A phenylalanine, set among helical leucines and valines and bordered by histidines and lysines, marks the binding site on the target, ATP synthase subunit delta from Bacteroidota. The binder is a 69-residue miniprotein. All structures here are computed, so every effect on binding is a prediction, not a measurement.

Target sequence: MRVNLLAKRYAQALFDLALEMKLEGKVEKDMHLVEHVLQDHREFKKLLKNPVVDDYKKVKLLNAVFGGHVQELTQKFFALIIKKDREMYLEPVCEAYIDIYQKYNNILPLELTTALKADKKSRETIVDKVAKATKMKIELHELVDEDIIGGFVINYEDYEFDASIKRQLKELQNEFSKNLFIKKL

Starting binder: PPPRTVDELEAAYAEPPRSGRERRRTARELRRAARRLRAGGALDTVEGRLRLLRFFVEQGVDAYNLLAQ

Backbone model:
Amino acid sequence: MRVNLLAKRYAQALFDLALEMKLEGKVEKDMHLVEHVLQDHREFKKLLKNPVVDDYKKVKLLNAVFGGHVQELTQKFFALIIKKDREMYLEPVCEAYIDIYQKYNNILPLELTTALKADKKSRETIVDKVAKATKMKIELHELVDEDIIGGFVINYEDYEFDASIKRQLKELQNEFSKNLFIKKL
Amino acid sequence: PPPRTVDELEAAYAEPPRSGRERRRTARELRRAARRLRAGGALDTVEGRLRLLRFFVEQGVDAYNLLAQ
């Protein structure tokens, strides 16, 4: 069984229950927190994945770190995941839950790359244009990359729109290269 | 004076224990320090808890039980 499929099944089950309890948004914040901790804290991740440690100790570890900062449903989910020997999949489960939540709420994560930090008006214009074109709620993620020189690049899903100065200069360069022959008369 | 912050605790125990007897003494001292840190609010955040957890692992002390107390 592929890891992504298993993670999606656990995430879907958690989302369905959270939605019934009207906690789906609060649990989504929990999933971001847990994912971030697992990505940034290698020693914690190693303690959780240790195969010779009793399930009871792993549940205590998770609750000691996250207690008071996550929903009770999330804590019960930790206990379930460990009981099923699926703690190695916890990070993919968090990612899958966030994806399910975004799709359910018609949220589109949008990556905006600019050469300098974009001003508020420019950000709002781009967001409004993409929201209108996709009919989705935009969650903006900004990157600054001076290598594009100017303009912007937009990425969402599998789509890329490159309106950078770097791209325009490259296109101009290609147009001049088409005149490779020079007549000497 | 006993450490009141994670930073002070790390400074006080910069060198790891050298023997099994020293490790047991350090474990008792760190358990008491964790209770003081909790009472002082240093463990009110997830980041504070994770920093202390990492410190216990580096000291070779059983981390699974020390945070639960």

The binder meets the target through Val46, Arg49, Leu50, Leu53 and Val57 on its third helix, and through loop residues including Asp44, Tyr64 and Leu67. Each design modifies the reference, the best binder so far, and is compared with it.

The first design changes the binder's leucine 50 to tryptophan, for a large predicted loss. Leucine nestles against the target's Val37, His41, Phe44 and Val65, whereas the tryptophan variant cannot be placed reliably on the target. Its double ring is probably too bulky for this spot.

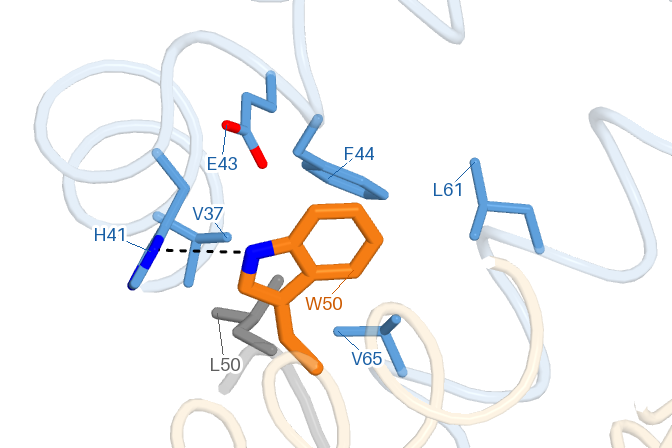
Leucine 50 to tryptophan near target Val37, His41, Phe44 and Val65, with the old side chain gray, the new one orange and target residues blue. The close-ups each come from a single predicted structure, whose polar contacts are dashed; only those that persist from model to model count as bonds in the text.

Changing glycine 48 to aspartate and leucine 67 to phenylalanine brings a predicted gain. Position 48, on the third helix, makes no lasting target contact in either form, and Phe67 rests on target Ala64 as leucine does. Nearby, binder Asn65 gains a hydrogen bond to target Lys60. Neither substitution can take the credit alone, and both enter the reference.

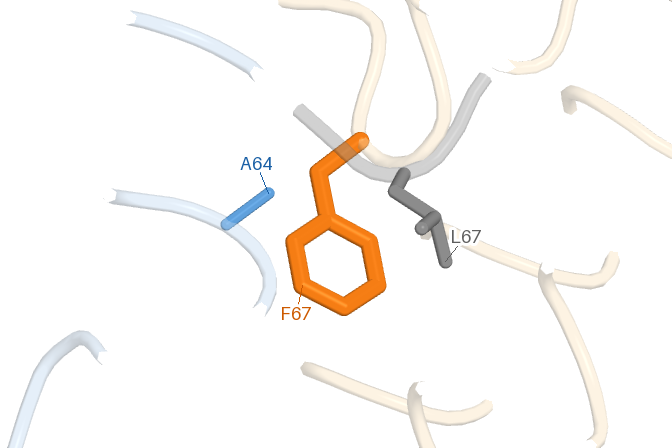
Leucine 67 to phenylalanine beside target Ala64.

With arginine 49 to tyrosine and arginine 54 to lysine, the design is predicted to bind more weakly. Arg49 donates hydrogen bonds to the backbone of target Ala64, Val65 and Gly67; tyrosine merely leans on the first two. Lys54, on the same helix, preserves contact with target Glu43. Binder Asp44 also loses its backbone hydrogen bond to target His69, and binder Phe67 leaves target Ala64. The missing Arg49 bonds are a plausible cause, though the two substitutions are not separated.

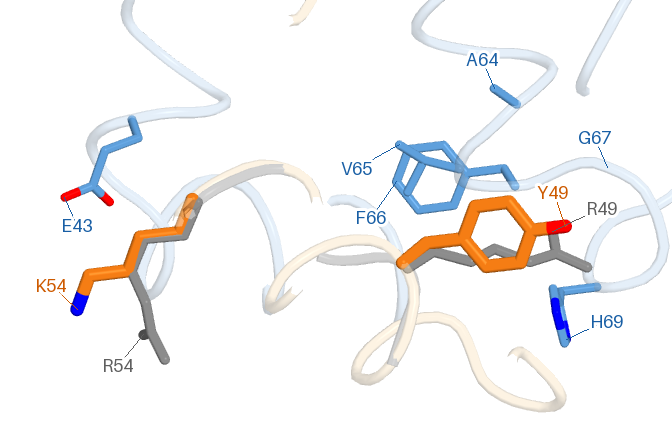
Arginine 49 to tyrosine and arginine 54 to lysine, with target Glu43, Ala64, Val65 and Gly67.

Threonine 45 to asparagine comes out behind in the prediction. Either loop residue only grazes target His69, so local contacts explain little, although the bond from binder Asn65 to target Lys60 disappears.

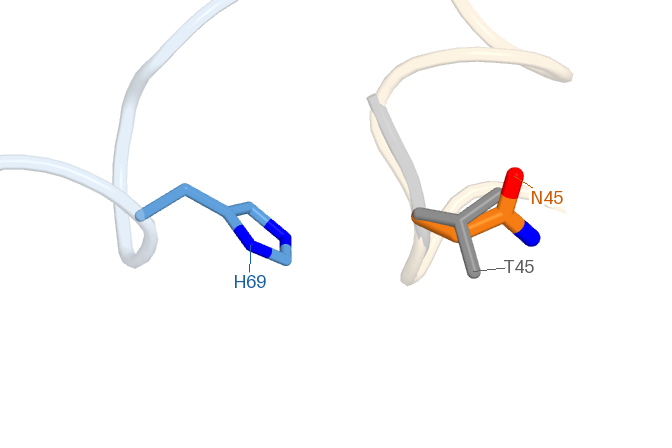
Threonine 45 to asparagine beside target His69.

Tyrosine 64 to valine leaves predicted binding about the same. Tyrosine hydrogen-bonds to the backbone of target Leu47 and lies against the target's Leu47, Val53, Lys57 and Leu61. Valine retains only the packing with Leu47 and Lys57, and binder Ala63 and Asn65 lose their contacts too. New packing may compensate: binder Phe67 reaches target Leu61 and Val65, and binder Ala68 meets target Lys60. The reference keeps tyrosine.

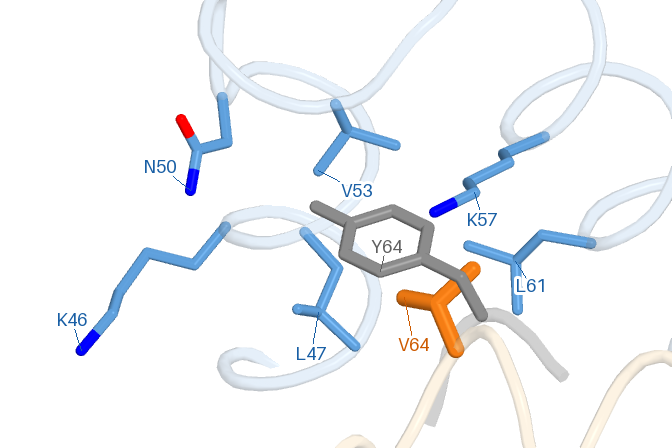
Tyrosine 64 to valine among target Leu47, Val53, Lys57 and Leu61.

Alanine 14 to proline is predicted to stabilize the complex. Neither residue holds a contact with the target, so the interface offers no explanation. Proline restricts backbone motion and may stiffen the binder loop it occupies. It joins the reference.

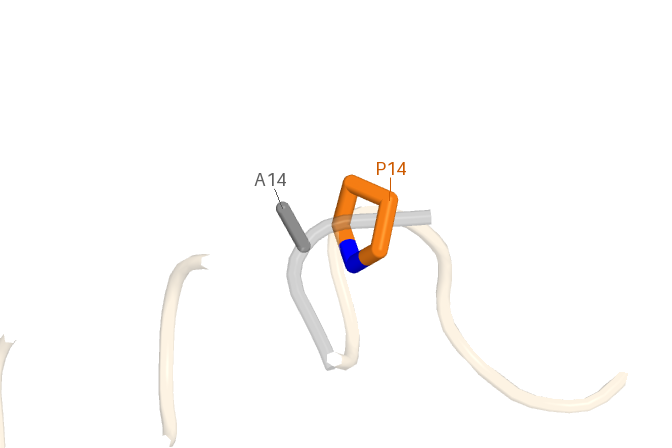
Alanine 14 to proline, with no target residue close enough to show.

Changing valine 46 to leucine produces a predicted loss. The longer side chain reaches beyond target His69 to the target's Leu33, Val37, Val65 and Phe66, but neighboring binder Glu47 loses its hydrogen bond to target His41. Extra packing apparently fails to repay a disturbed polar contact.

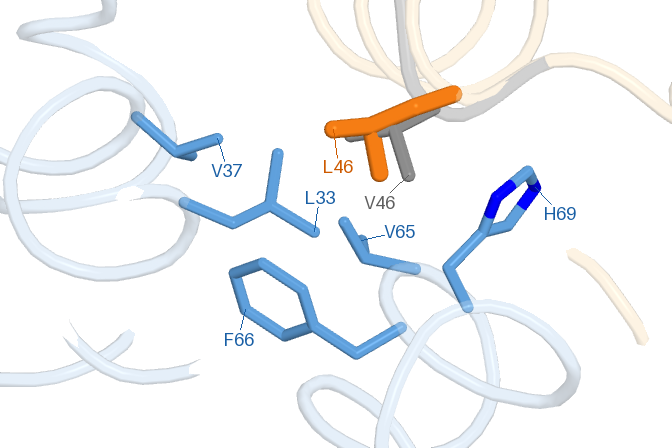
Valine 46 to leucine with target Leu33, Val37, Val65, Phe66 and His69.

Leucine 50 to arginine falls far behind in the prediction. No dependable bound arrangement emerges, probably because a long, charged side chain suits poorly the largely nonpolar patch that leucine covers around target Val37, Phe44 and Val65.

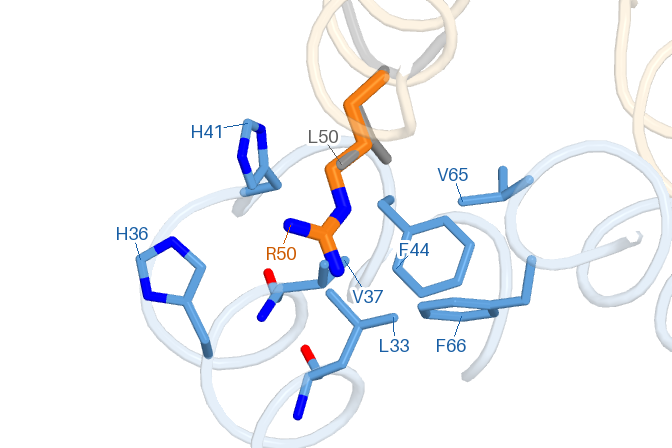
Leucine 50 to arginine, overlaid on the reference pose, near target Val37, His41, Phe44 and Val65.

Leucine 50 to aspartate is predicted to destabilize the complex greatly. Again the binder's placement is uncertain. Aspartate is small, so bulk cannot be the only concern here; stripping water from a charge to bury it against hydrophobic residues is likely costly as well.

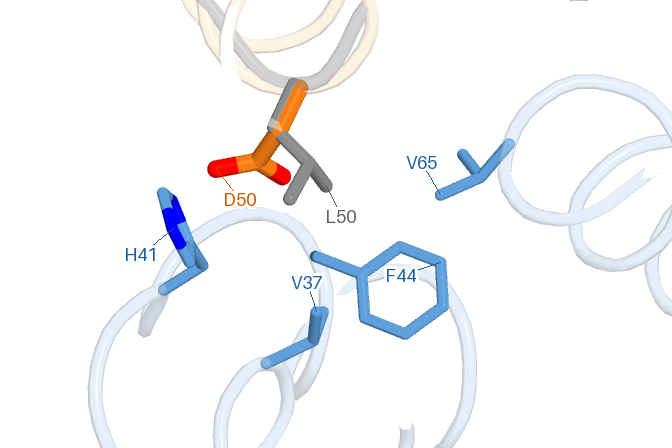
Leucine 50 to aspartate, overlaid on the reference pose, near target Val37, His41, Phe44 and Val65.

Leucine 53 to valine yields a large predicted gain. Leucine touches the target's Phe44, Leu47 and Leu61, while valine touches only Leu61, and binder Asp62 now forms a salt bridge with target Lys57. The shorter side chain may let the helix and the following loop settle more favorably. This design becomes the reference.

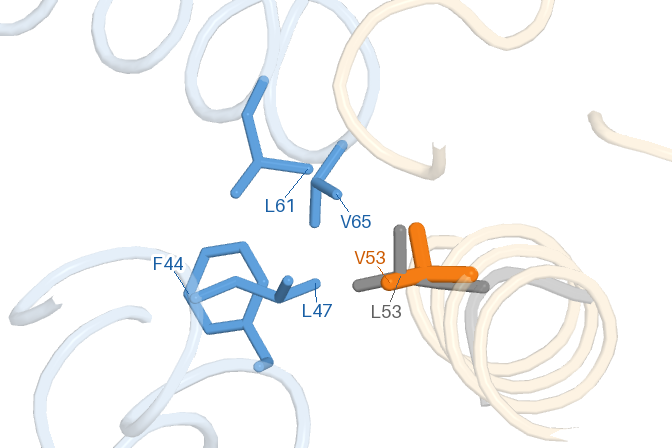
Leucine 53 to valine with target Phe44, Leu47, Leu61 and Val65.

A design combining tyrosine 64 to phenylalanine with leucine 66 to alanine is predicted to bind much more weakly. Phenylalanine keeps the ring's packing but has no hydroxyl to bond with the backbone of target Leu47. In the same loop, Ala66 gives up leucine's glancing contact with target Ala64. Binder Val53, Ala63 and Asn65 also lose contacts, suggesting a wider disturbance from the pair.

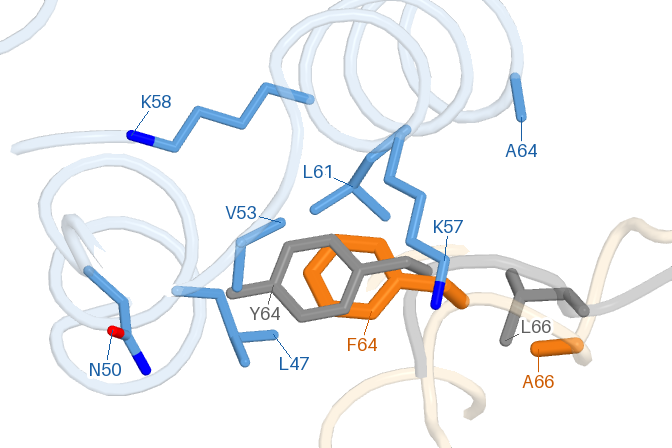
Tyrosine 64 to phenylalanine and leucine 66 to alanine, with target Leu47, Lys57, Leu61 and Ala64.

Arginine 49 to valine together with tyrosine 64 to phenylalanine gives a large predicted loss. Both positions keep their nonpolar contacts, but neither new side chain can hydrogen-bond to the target backbone. The binder's Asp62 salt bridge goes too, along with packing by its Val53 and Ala63.

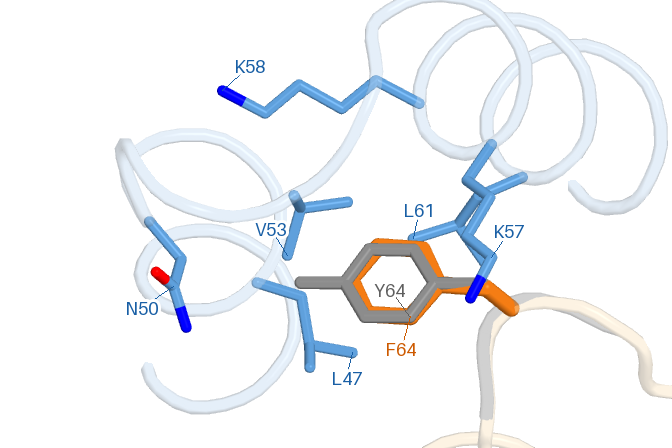
Tyrosine 64 to phenylalanine, one of the paired substitutions, near target Leu47, Val53, Lys57 and Leu61.

Glutamate 47 to tyrosine comes out behind in the prediction. Glutamate hydrogen-bonds from the third helix to target His41, whereas tyrosine finds no stable partner, and binder Ala63 slips off target Leu47. A flexible carboxylate seems a better match for the histidine than a large ring.

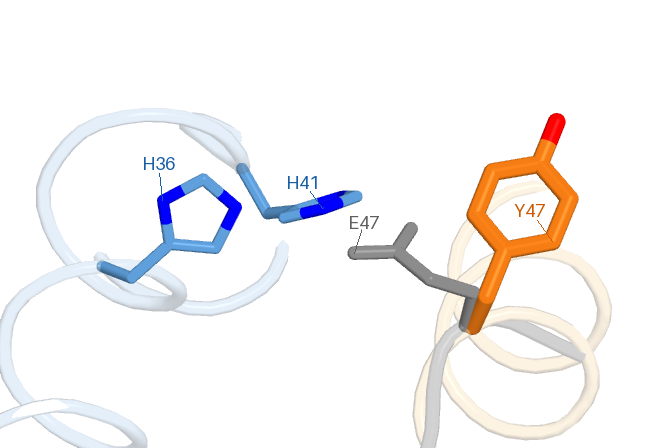
Glutamate 47 to tyrosine near target His36 and His41.

Changing arginine 49 to valine and leucine 50 to lysine is predicted to weaken binding sharply. The modeled complex is too uncertain for its contacts to be read. Valine cannot supply arginine's hydrogen bonds, and lysine brings a charge to the hydrophobic patch, so either or both could be responsible.

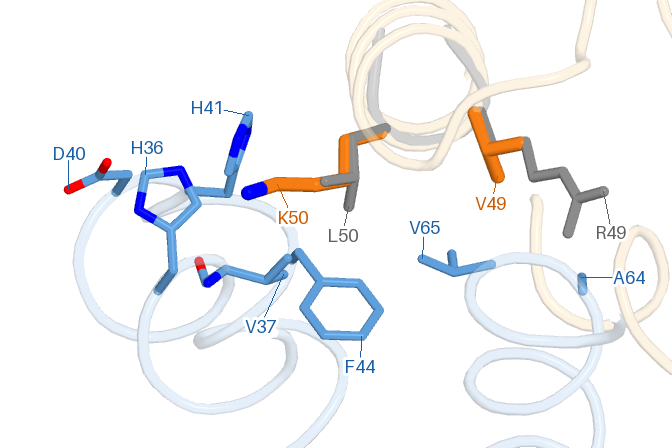
Arginine 49 to valine and leucine 50 to lysine, overlaid on the reference pose, near target Val37, His41, Phe44, Ala64 and Val65.

Tyrosine 64 to phenylalanine on its own is a predicted loss. The ring packs as before, but the bond to target Leu47 is gone, as are the binder's Asp62 salt bridge and its Ala63 and Phe67 contacts. Valine also lacks the hydroxyl yet holds level against an earlier reference, perhaps because it allows compensating loop contacts that phenylalanine does not. The loss here is smaller than in either paired design containing Phe64, which suggests that Ala66 and Val49 each add a cost.

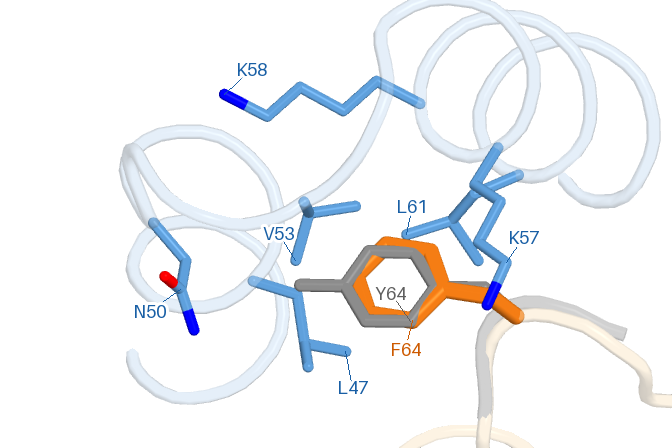
Tyrosine 64 to phenylalanine among target Leu47, Val53, Lys57 and Leu61.

The best design overall carries alanine 14 to proline, glycine 48 to aspartate, leucine 53 to valine and leucine 67 to phenylalanine. Its interface is modeled with confidence, and it is predicted to bind far more tightly than the starting binder.

Final sequence: PPPRTVDELEAAYPEPPRSGRERRRTARELRRAARRLRAGGALDTVEDRLRLVRFFVEQGVDAYNLFAQ

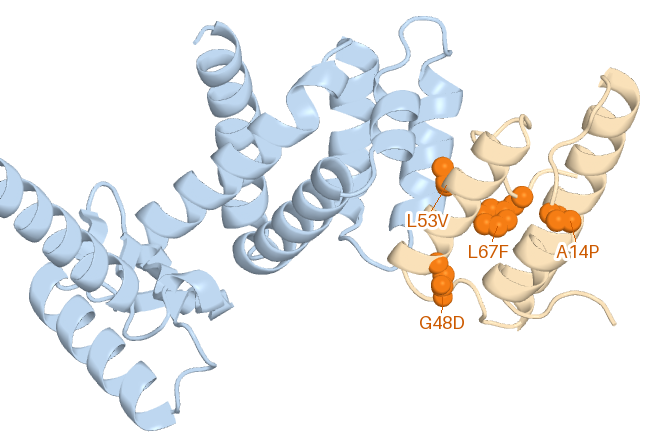
The final complex, with the target pale blue, the binder pale orange and side chains that differ from the start as orange spheres.

Against this target, the predictions favor a helix with modestly sized hydrophobic side chains: leucine at binder position 50 against target Val37, Phe44 and Val65, and valine rather than leucine at binder positions 46 and 53. Around that core they favor well-placed polar groups, with binder Arg49 and Tyr64 bonding to the target backbone and binder Glu47 to target His41. Links from binder Asp62 and Asn65 to target Lys57 and Lys60 accompany the predicted gains. The binder's Pro14 is favored as well, as are its Asp48 and Phe67 taken together. The predictions argue most strongly against charge or great bulk at position 50, and also against giving up a hydrogen bond without adequate compensation, since touching more of the target does not by itself improve a design.